The starting design was a 92-residue minibinder directed at a thioredoxin-dependent peroxiredoxin from Ignavibacterium.

Target sequence: MKVGDIAPDFTILNQQGEEFNLYKNLNRNVLLIFYPKDNTLVCSNQLRDYQLNIEKFNQLDVQLVAINIADKETHKNFCDNIDINFPVLSDVDKKVSEQYSALNLFGQNKRMIVLIGKDKKIKLIRKMFSITYITSDELVKEIISLPLN

Starting binder sequence: MKSEDEIAREFVEEKLEEWKEEYGLSEEEVDELFDIGMEIIREATKKEGRFNPKYISVDPEEIELDDDLFDLLASLLELFVEYYEELEKEEQ

A model of the two together, with the target as the first chain:
């Protein structure tokens, strides 16, 4: 999977038990945020940073969508605990993570982002060390440099 | 007696040996994982004497490892964070 490829479509549940379909949400650019595990310090700091700065992504017409293999109830509790309002998707059968090459050697989610443009094409892929994350400010600067709408 | 690297190697040695056998790594691949991981974590701990990921200067996209080795590097870094956190607790 590389920049310029067509992003695979999918439908899975968010933390409220509602369906999220990727292609139906591409009226905006979509930033898929793959992360290893709910309720860890690094994951909490990453998602809280992105939520705190969500208006910067909105100004770029970018929807935030987090995803990992935990079930919707685990995600609901996590989002309530750290006040996350963007969708957090449950890839319990690992199929979406496999399609996006977002599983590590141990079958767990990598910390990785994929920006998908309104044209369904992958615009950006960034993998991270699991012990750190790209801040919202750094990510916004990188997205601004991209040829989006 | 023992260098910082030798002590850190001993901390992760059992896990490195497990990976070597399970994933068919050469001695050179194991040594490379350790050296890259140690360099990264050393950068992240030197400035403040404690782990701070903002001081990691290496871009993950620039590391020339295949995907499996990169995943092992990522897991090794988690072990090193545990190691340095244990050392920090002993200093308290």

The binder lay across two target loops. Its third helix and the preceding loop surrounded the target's Phe129 and Ile131, while that helix and Tyr23 of the first helix met the target's Leu105. Below, residues numbered above 100 belong to the target, and the rest to the binder unless stated otherwise. All structures and outcomes were computed, and none was tested by experiment.

## Trial 1

Lys15Glu+Ser75Leu changed a first-helix residue with no lasting target contact and a third-helix serine resting against Phe106. The pair was far inferior to the starting design by the score, and no reliable complex was predicted. Leucine may have crowded Phe106, although the charge reversal could also have contributed.

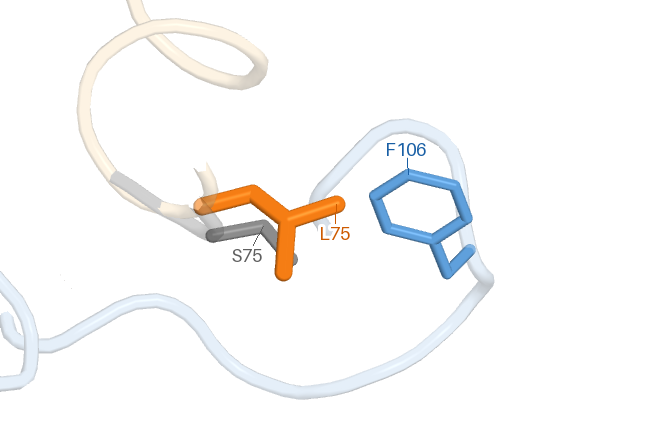
Ser75Leu beside the target's Phe106, with the old side chain gray, the new one orange and target residues blue. In every panel, a dashed line is a polar contact in that particular model; a bond that most other predictions lack is treated as absent in the text.

## Trial 2

Phe51, in the loop, touched Ile131, and Leu77, in the third helix, touched both Phe129 and Ile131. Phe51Ala+Leu77Arg proved far inferior, leaving the binder without a credible placement. Removing a ring and introducing a charge probably spoiled the nonpolar surface around Ile131.

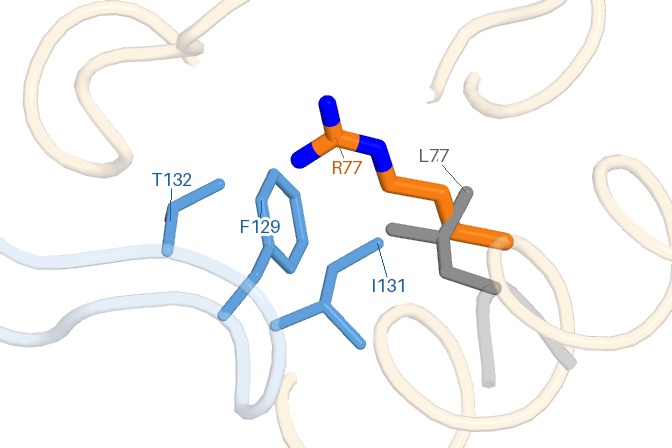
Leu77Arg with the target's Phe129, Ile131 and Thr132.

## Trial 3

Trp19Lys+Phe70Asp replaced a first-helix tryptophan that grazed Phe106 and a third-helix phenylalanine lying against Lys127 and Phe129. The score placed the variant far below the start. No dependable pose emerged, plausibly because two charges now occupied sites suited to hydrophobic groups.

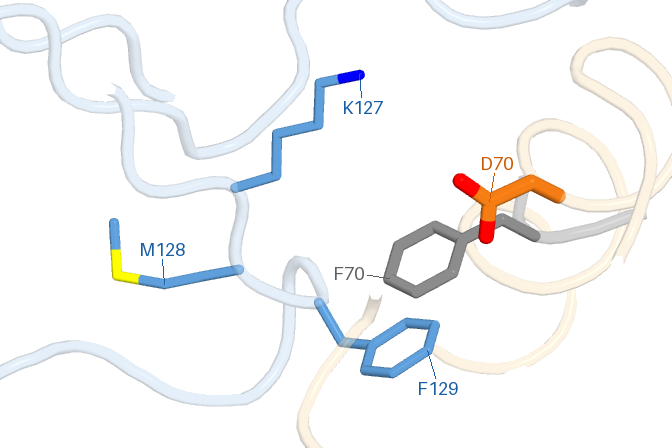
Phe70Asp with the target's Lys127, Met128 and Phe129.

## Trial 4

Ser57Asp+Ser75Ala altered a loop serine without a persistent contact and the serine facing Phe106. This variant was superior by the score and became the current lead. Ala75 still met Phe106, and Asp57 stayed off the target. Val58 gained contact with Phe129 and Pro60 with Lys127, while Phe51 left Ile131. A small, nonpolar, helix-favoring alanine may suit the space beside Phe106, but neither replacement was tested alone.

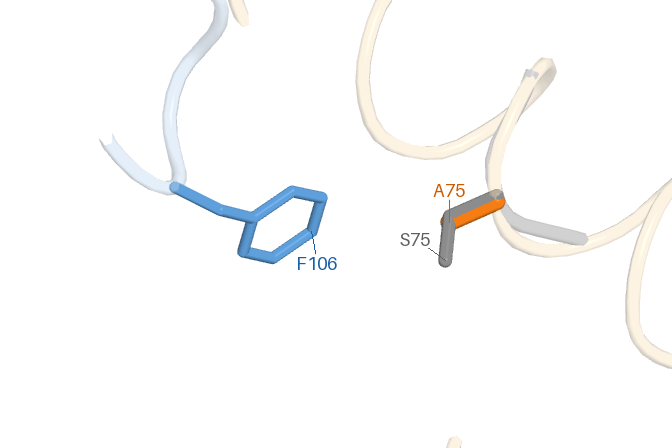
Ser75Ala beside the target's Phe106.

## Trial 5

Pro53Gly removed a loop proline that brushed Ile131 and Thr132. The result was inferior to the current lead. Glycine made only glancing contacts, extending to the target's Val42, Asn45 and Tyr133. Pro60 and Glu61 lost their packing against Lys127, as did Glu78 against Ile131, suggesting that proline's rigidity had helped position the binder.

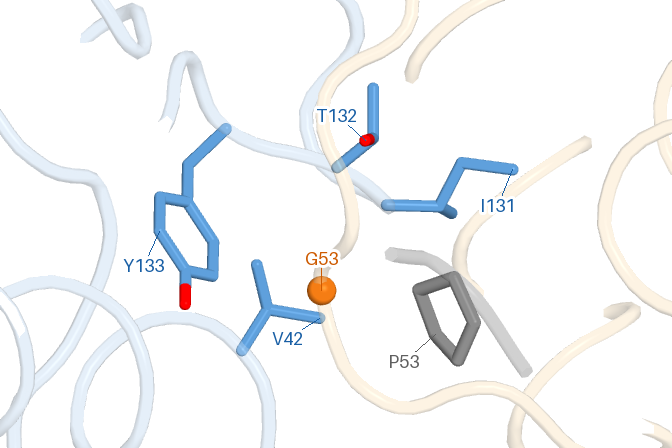
Pro53Gly with the target's Val42, Ile131, Thr132 and Tyr133, the old binder superimposed on the new pose.

## Trial 6

Tyr23 leaned on Leu105, and Leu73, in the third helix, on Phe129. With Tyr23Glu+Leu73Arg, the design was far inferior by the score and could not be docked with confidence. Each hydrophobic patch now faced a charge, which was probably costly to bury.

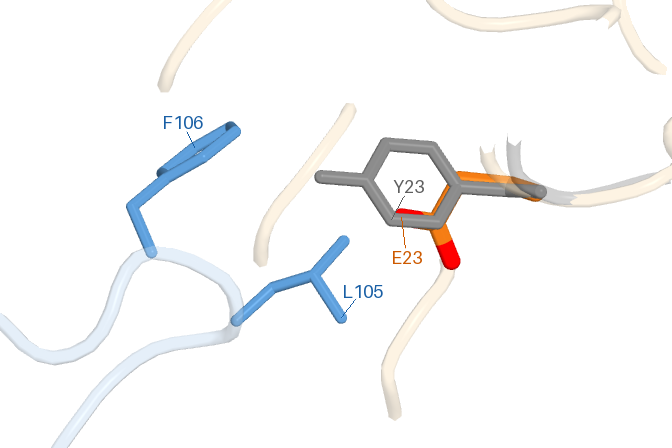
Tyr23Glu near the target's Leu105 and Phe106, the variant superimposed on the earlier design's pose.

## Trial 7

Leu72Asp+Glu78Asp changed two third-helix residues. The leucine contacted Leu105 and Phe106, while the glutamate touched Ile131 and hydrogen-bonded to Ser130. A far inferior design resulted, with no trustworthy pose. A carboxylate against two nonpolar side chains seemed the likelier cause, though shortening Glu78 may have added to it.

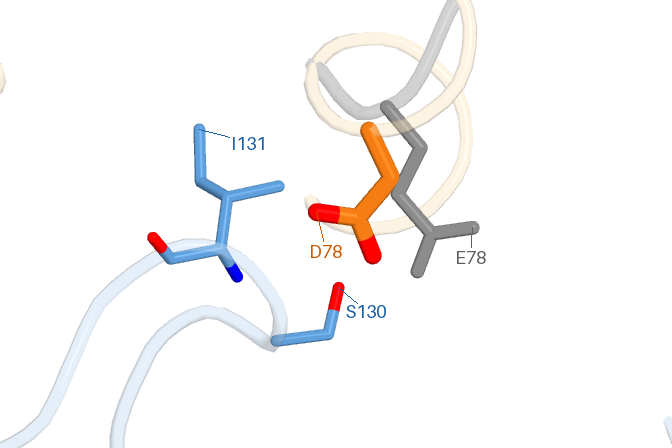
Glu78Asp near the target's Ser130 and Ile131, the variant superimposed on the earlier design's pose.

## Trial 8

In the loop, Ile63 lay against Phe129 and Glu64 had no regular target partner. Ile63Leu+Glu64Gly was superior by the score and was carried forward as the current lead. Leu63 kept the Phe129 contact, Gly64 made none, and Asp67 formed a salt bridge with Lys127. Pro60 withdrew from Lys127 and Met128, and Glu61 lost its hydrogen bond to the Lys127 backbone. The pair may have let the loop settle in a way that favored the new ion pair.

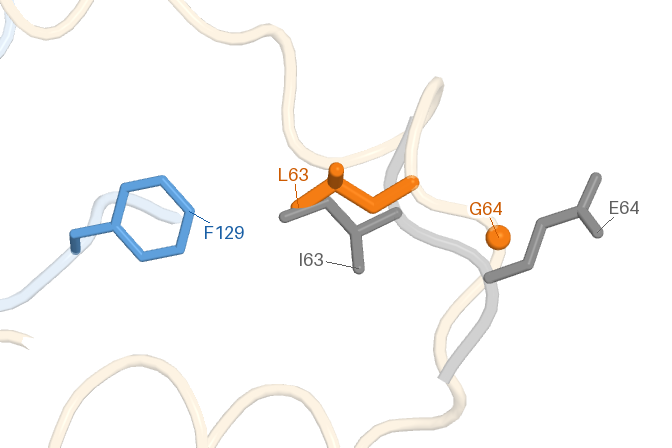
Ile63Leu+Glu64Gly with the target's Phe129.

## Trial 9

Phe70Trp enlarged the ring that sat against Lys127 and Phe129. By the score, it was inferior to the current lead. Tryptophan kept both partners, so the contacts did not explain the decline.

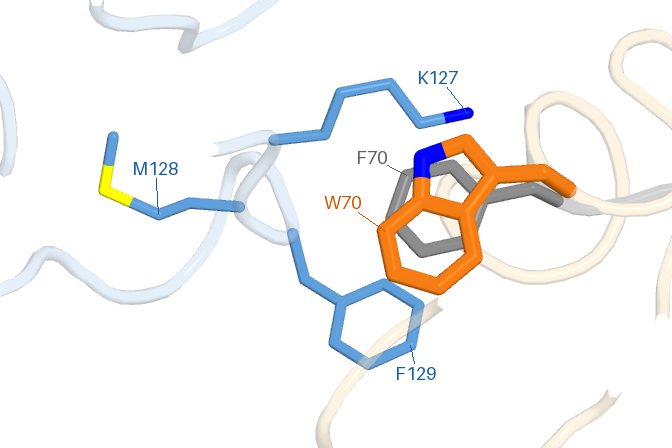
Phe70Trp with the target's Lys127, Met128 and Phe129.

## Trial 10

Val58Leu+Phe70Tyr altered two neighbors of Phe129, the second of which also touched Lys127. The combination came out inferior. Leu58 only skimmed Phe129, while Tyr70 retained Phe129, lost Lys127 and hydrogen-bonded to the Met128 backbone. The new bond apparently did not offset the lost packing.

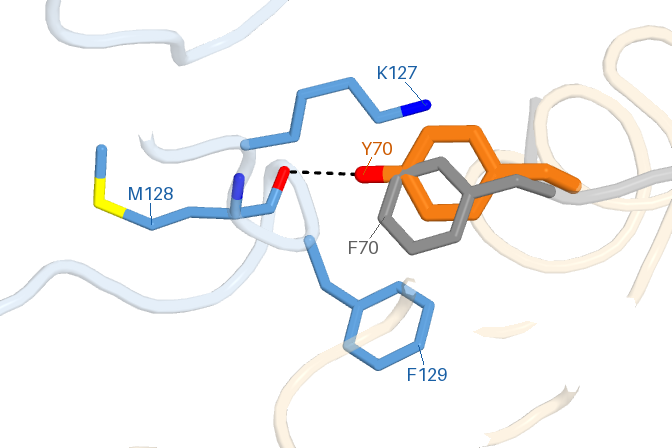
Phe70Tyr with the target's Lys127, Met128 and Phe129.

## Trial 11

Phe70Leu+Glu78Asp replaced the same ring and shortened the glutamate contacting Ser130 and Ile131. The score marked this variant as inferior. Asp78 kept a hydrogen bond to Ser130 but lost the packing, and Leu70 had no consistent contact. Ile56 also left Phe129, although Pro60 regained Lys127 and Met128. Thinner coverage of Phe129 and Ile131 was a plausible cause.

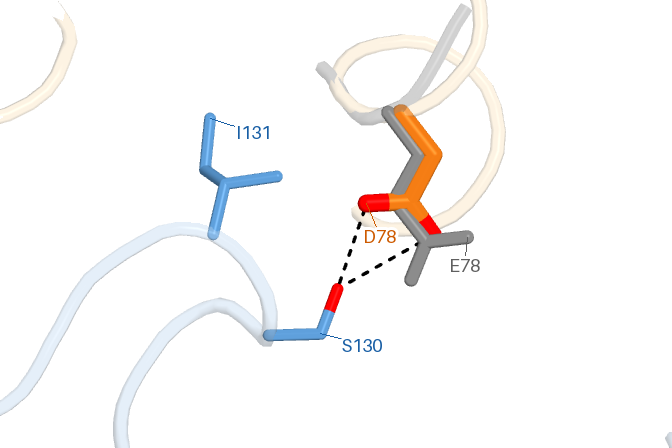
Glu78Asp with the target's Ser130 and Ile131.

## Trial 12

Leu63Tyr+Phe70Tyr put tyrosines in place of a leucine touching Phe129 and the ring touching Lys127 and Phe129. The design was inferior to the current lead. Tyr70 again met Phe129 and bonded to the Met128 backbone, but Tyr63 was disengaged. Val58 lost Phe129, Asp68 lost Leu105, and the Asp67 salt bridge disappeared, suggesting that the added bulk displaced nearby residues.

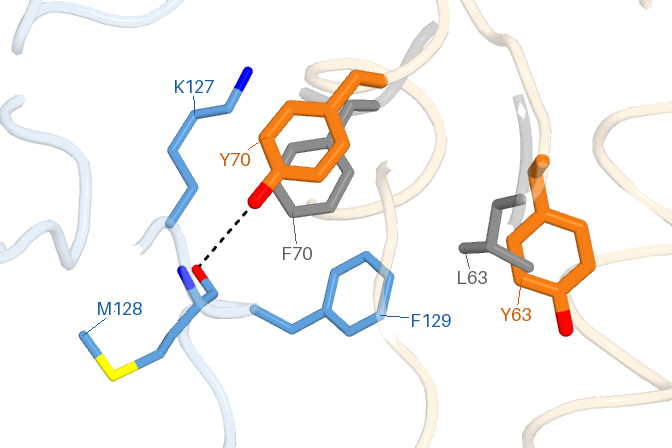
Leu63Tyr+Phe70Tyr with the target's Lys127, Met128 and Phe129.

## Trial 13

Phe70Ile+Leu73Val reduced two side chains bordering Phe129, including the ring beside Lys127. The score was essentially unchanged, and the current lead was retained. Val73 held its contact, whereas Ile70 only grazed Phe129. Ile56 left Phe129 and the Asp67 salt bridge broke, but the Pro53 backbone hydrogen-bonded to Thr132 and Pro60 reached Lys127 and Met128. These gains may have balanced the losses.

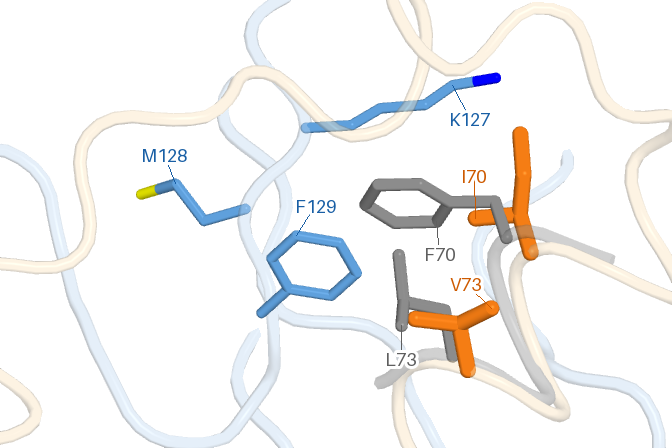
Phe70Ile+Leu73Val with the target's Lys127, Met128 and Phe129.

## Trial 14

In the current lead, Trp19 rested on Phe106, while Asp71 of the third helix touched Asn104 and Leu105 and hydrogen-bonded to the Leu105 backbone. Trp19Tyr+Asp71Tyr was far inferior by the score, and its placement was uncertain. A bulky ring probably could not reproduce aspartate's short-range bond, although the change at position 19 may also have mattered.

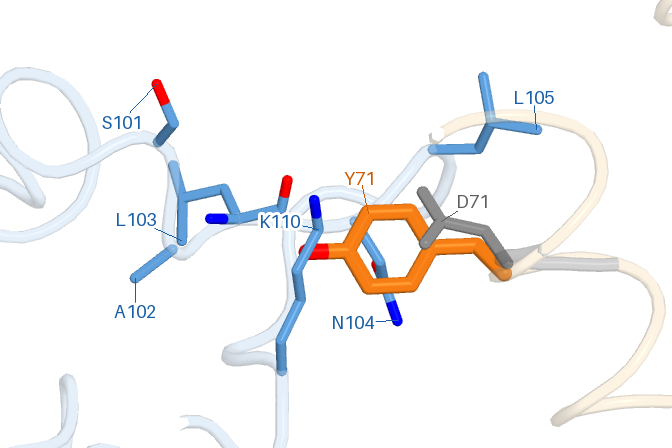
Asp71Tyr near the target's Asn104, Leu105 and Lys110, the variant superimposed on the earlier design's pose.

## Trial 15

Ile56Ser replaced a loop residue spanning Phe129 and Ile131. This single replacement made the design far inferior. Serine merely brushed Thr132, and Val58 lost Phe129. Phe51 returned to Ile131 and Pro53 formed a backbone hydrogen bond with Tyr133, but these evidently could not make up for the missing hydrophobic bridge.

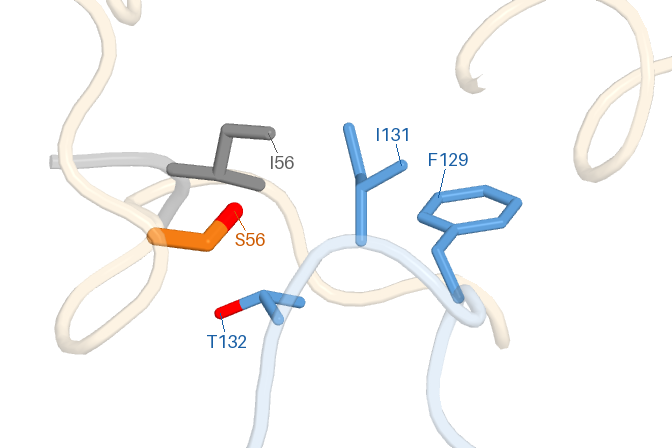
Ile56Ser with the target's Phe129, Ile131 and Thr132.

## Trial 16

Ala74, in the third helix, lightly touched Phe129 and Ser130. Ala74Asp was superior by the score and became the current lead. Aspartate fitted against both residues and hydrogen-bonded to the backbone and side chain of Ser130. Glu78 gave up its own bond to that serine, and Pro60 regained Met128. The charge was probably beneficial here because it found hydrogen-bond donors within reach.

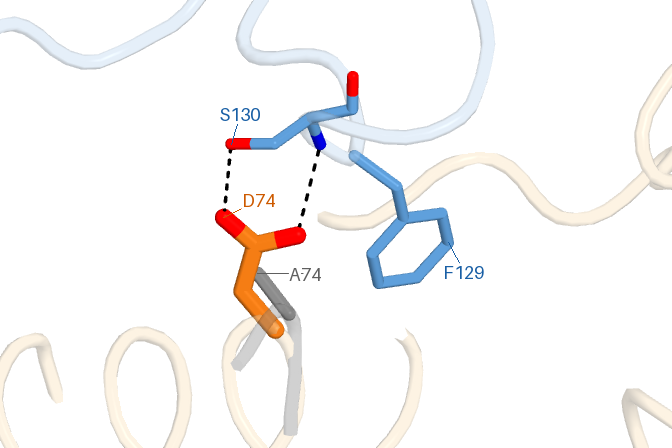
Ala74Asp with the target's Phe129 and Ser130.

## Trial 17

Leu72Val shortened a side chain lying against Leu105. The variant was level with the current lead by the score and was not adopted. Valine made only slight contact with Leu105, while Trp19 and Tyr23 moved against Phe106, perhaps compensating.

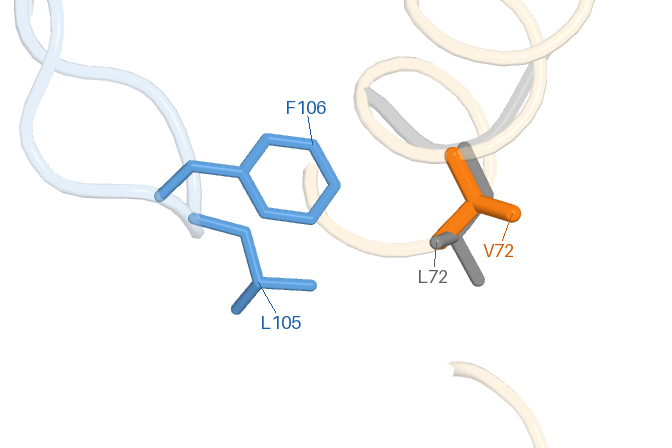
Leu72Val with the target's Leu105 and Phe106.

## The final design and the target's preferences

The best design came from trial 16 and carried Ser57Asp+Ile63Leu+Glu64Gly+Ala74Asp+Ser75Ala. It was far superior to the start by the score, with a confidently predicted interface.

Final binder sequence: MKSEDEIAREFVEEKLEEWKEEYGLSEEEVDELFDIGMEIIREATKKEGRFNPKYIDVDPEELGLDDDLFDLLDALLELFVEYYEELEKEEQ

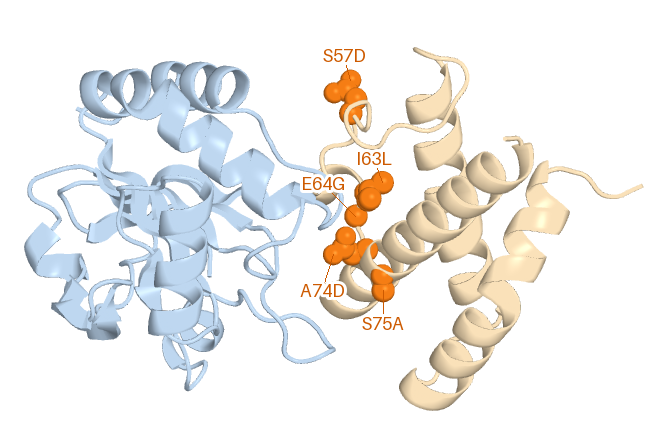
The final complex, with the target pale blue, the binder pale orange and the side chains that differ from the start as orange spheres.

The predictions favored hydrophobic enclosure of the target's Phe129 and Ile131 by binder positions 56, 58, 63, 70, 73 and 77, with Ile56 the most clearly demonstrated and proline preferred to glycine at 53. No replacement improved on Phe70, although isoleucine was tolerated alongside Val73. At the target's Leu105 and Phe106, the favored arrangement was Tyr23, leucine or valine at 72, and a small residue at 75.

Polar groups were favored where they had specific partners: Asp74 at Ser130, Asp71 at the Leu105 backbone, and Glu61 and Asp67 at Lys127. The predictions argued against a small polar residue at 56 and a larger ring at 70. They also disfavored charges facing either hydrophobic patch, bulk at 63, 71 or 75, and a shorter acid at 78, though this evidence came only from paired replacements.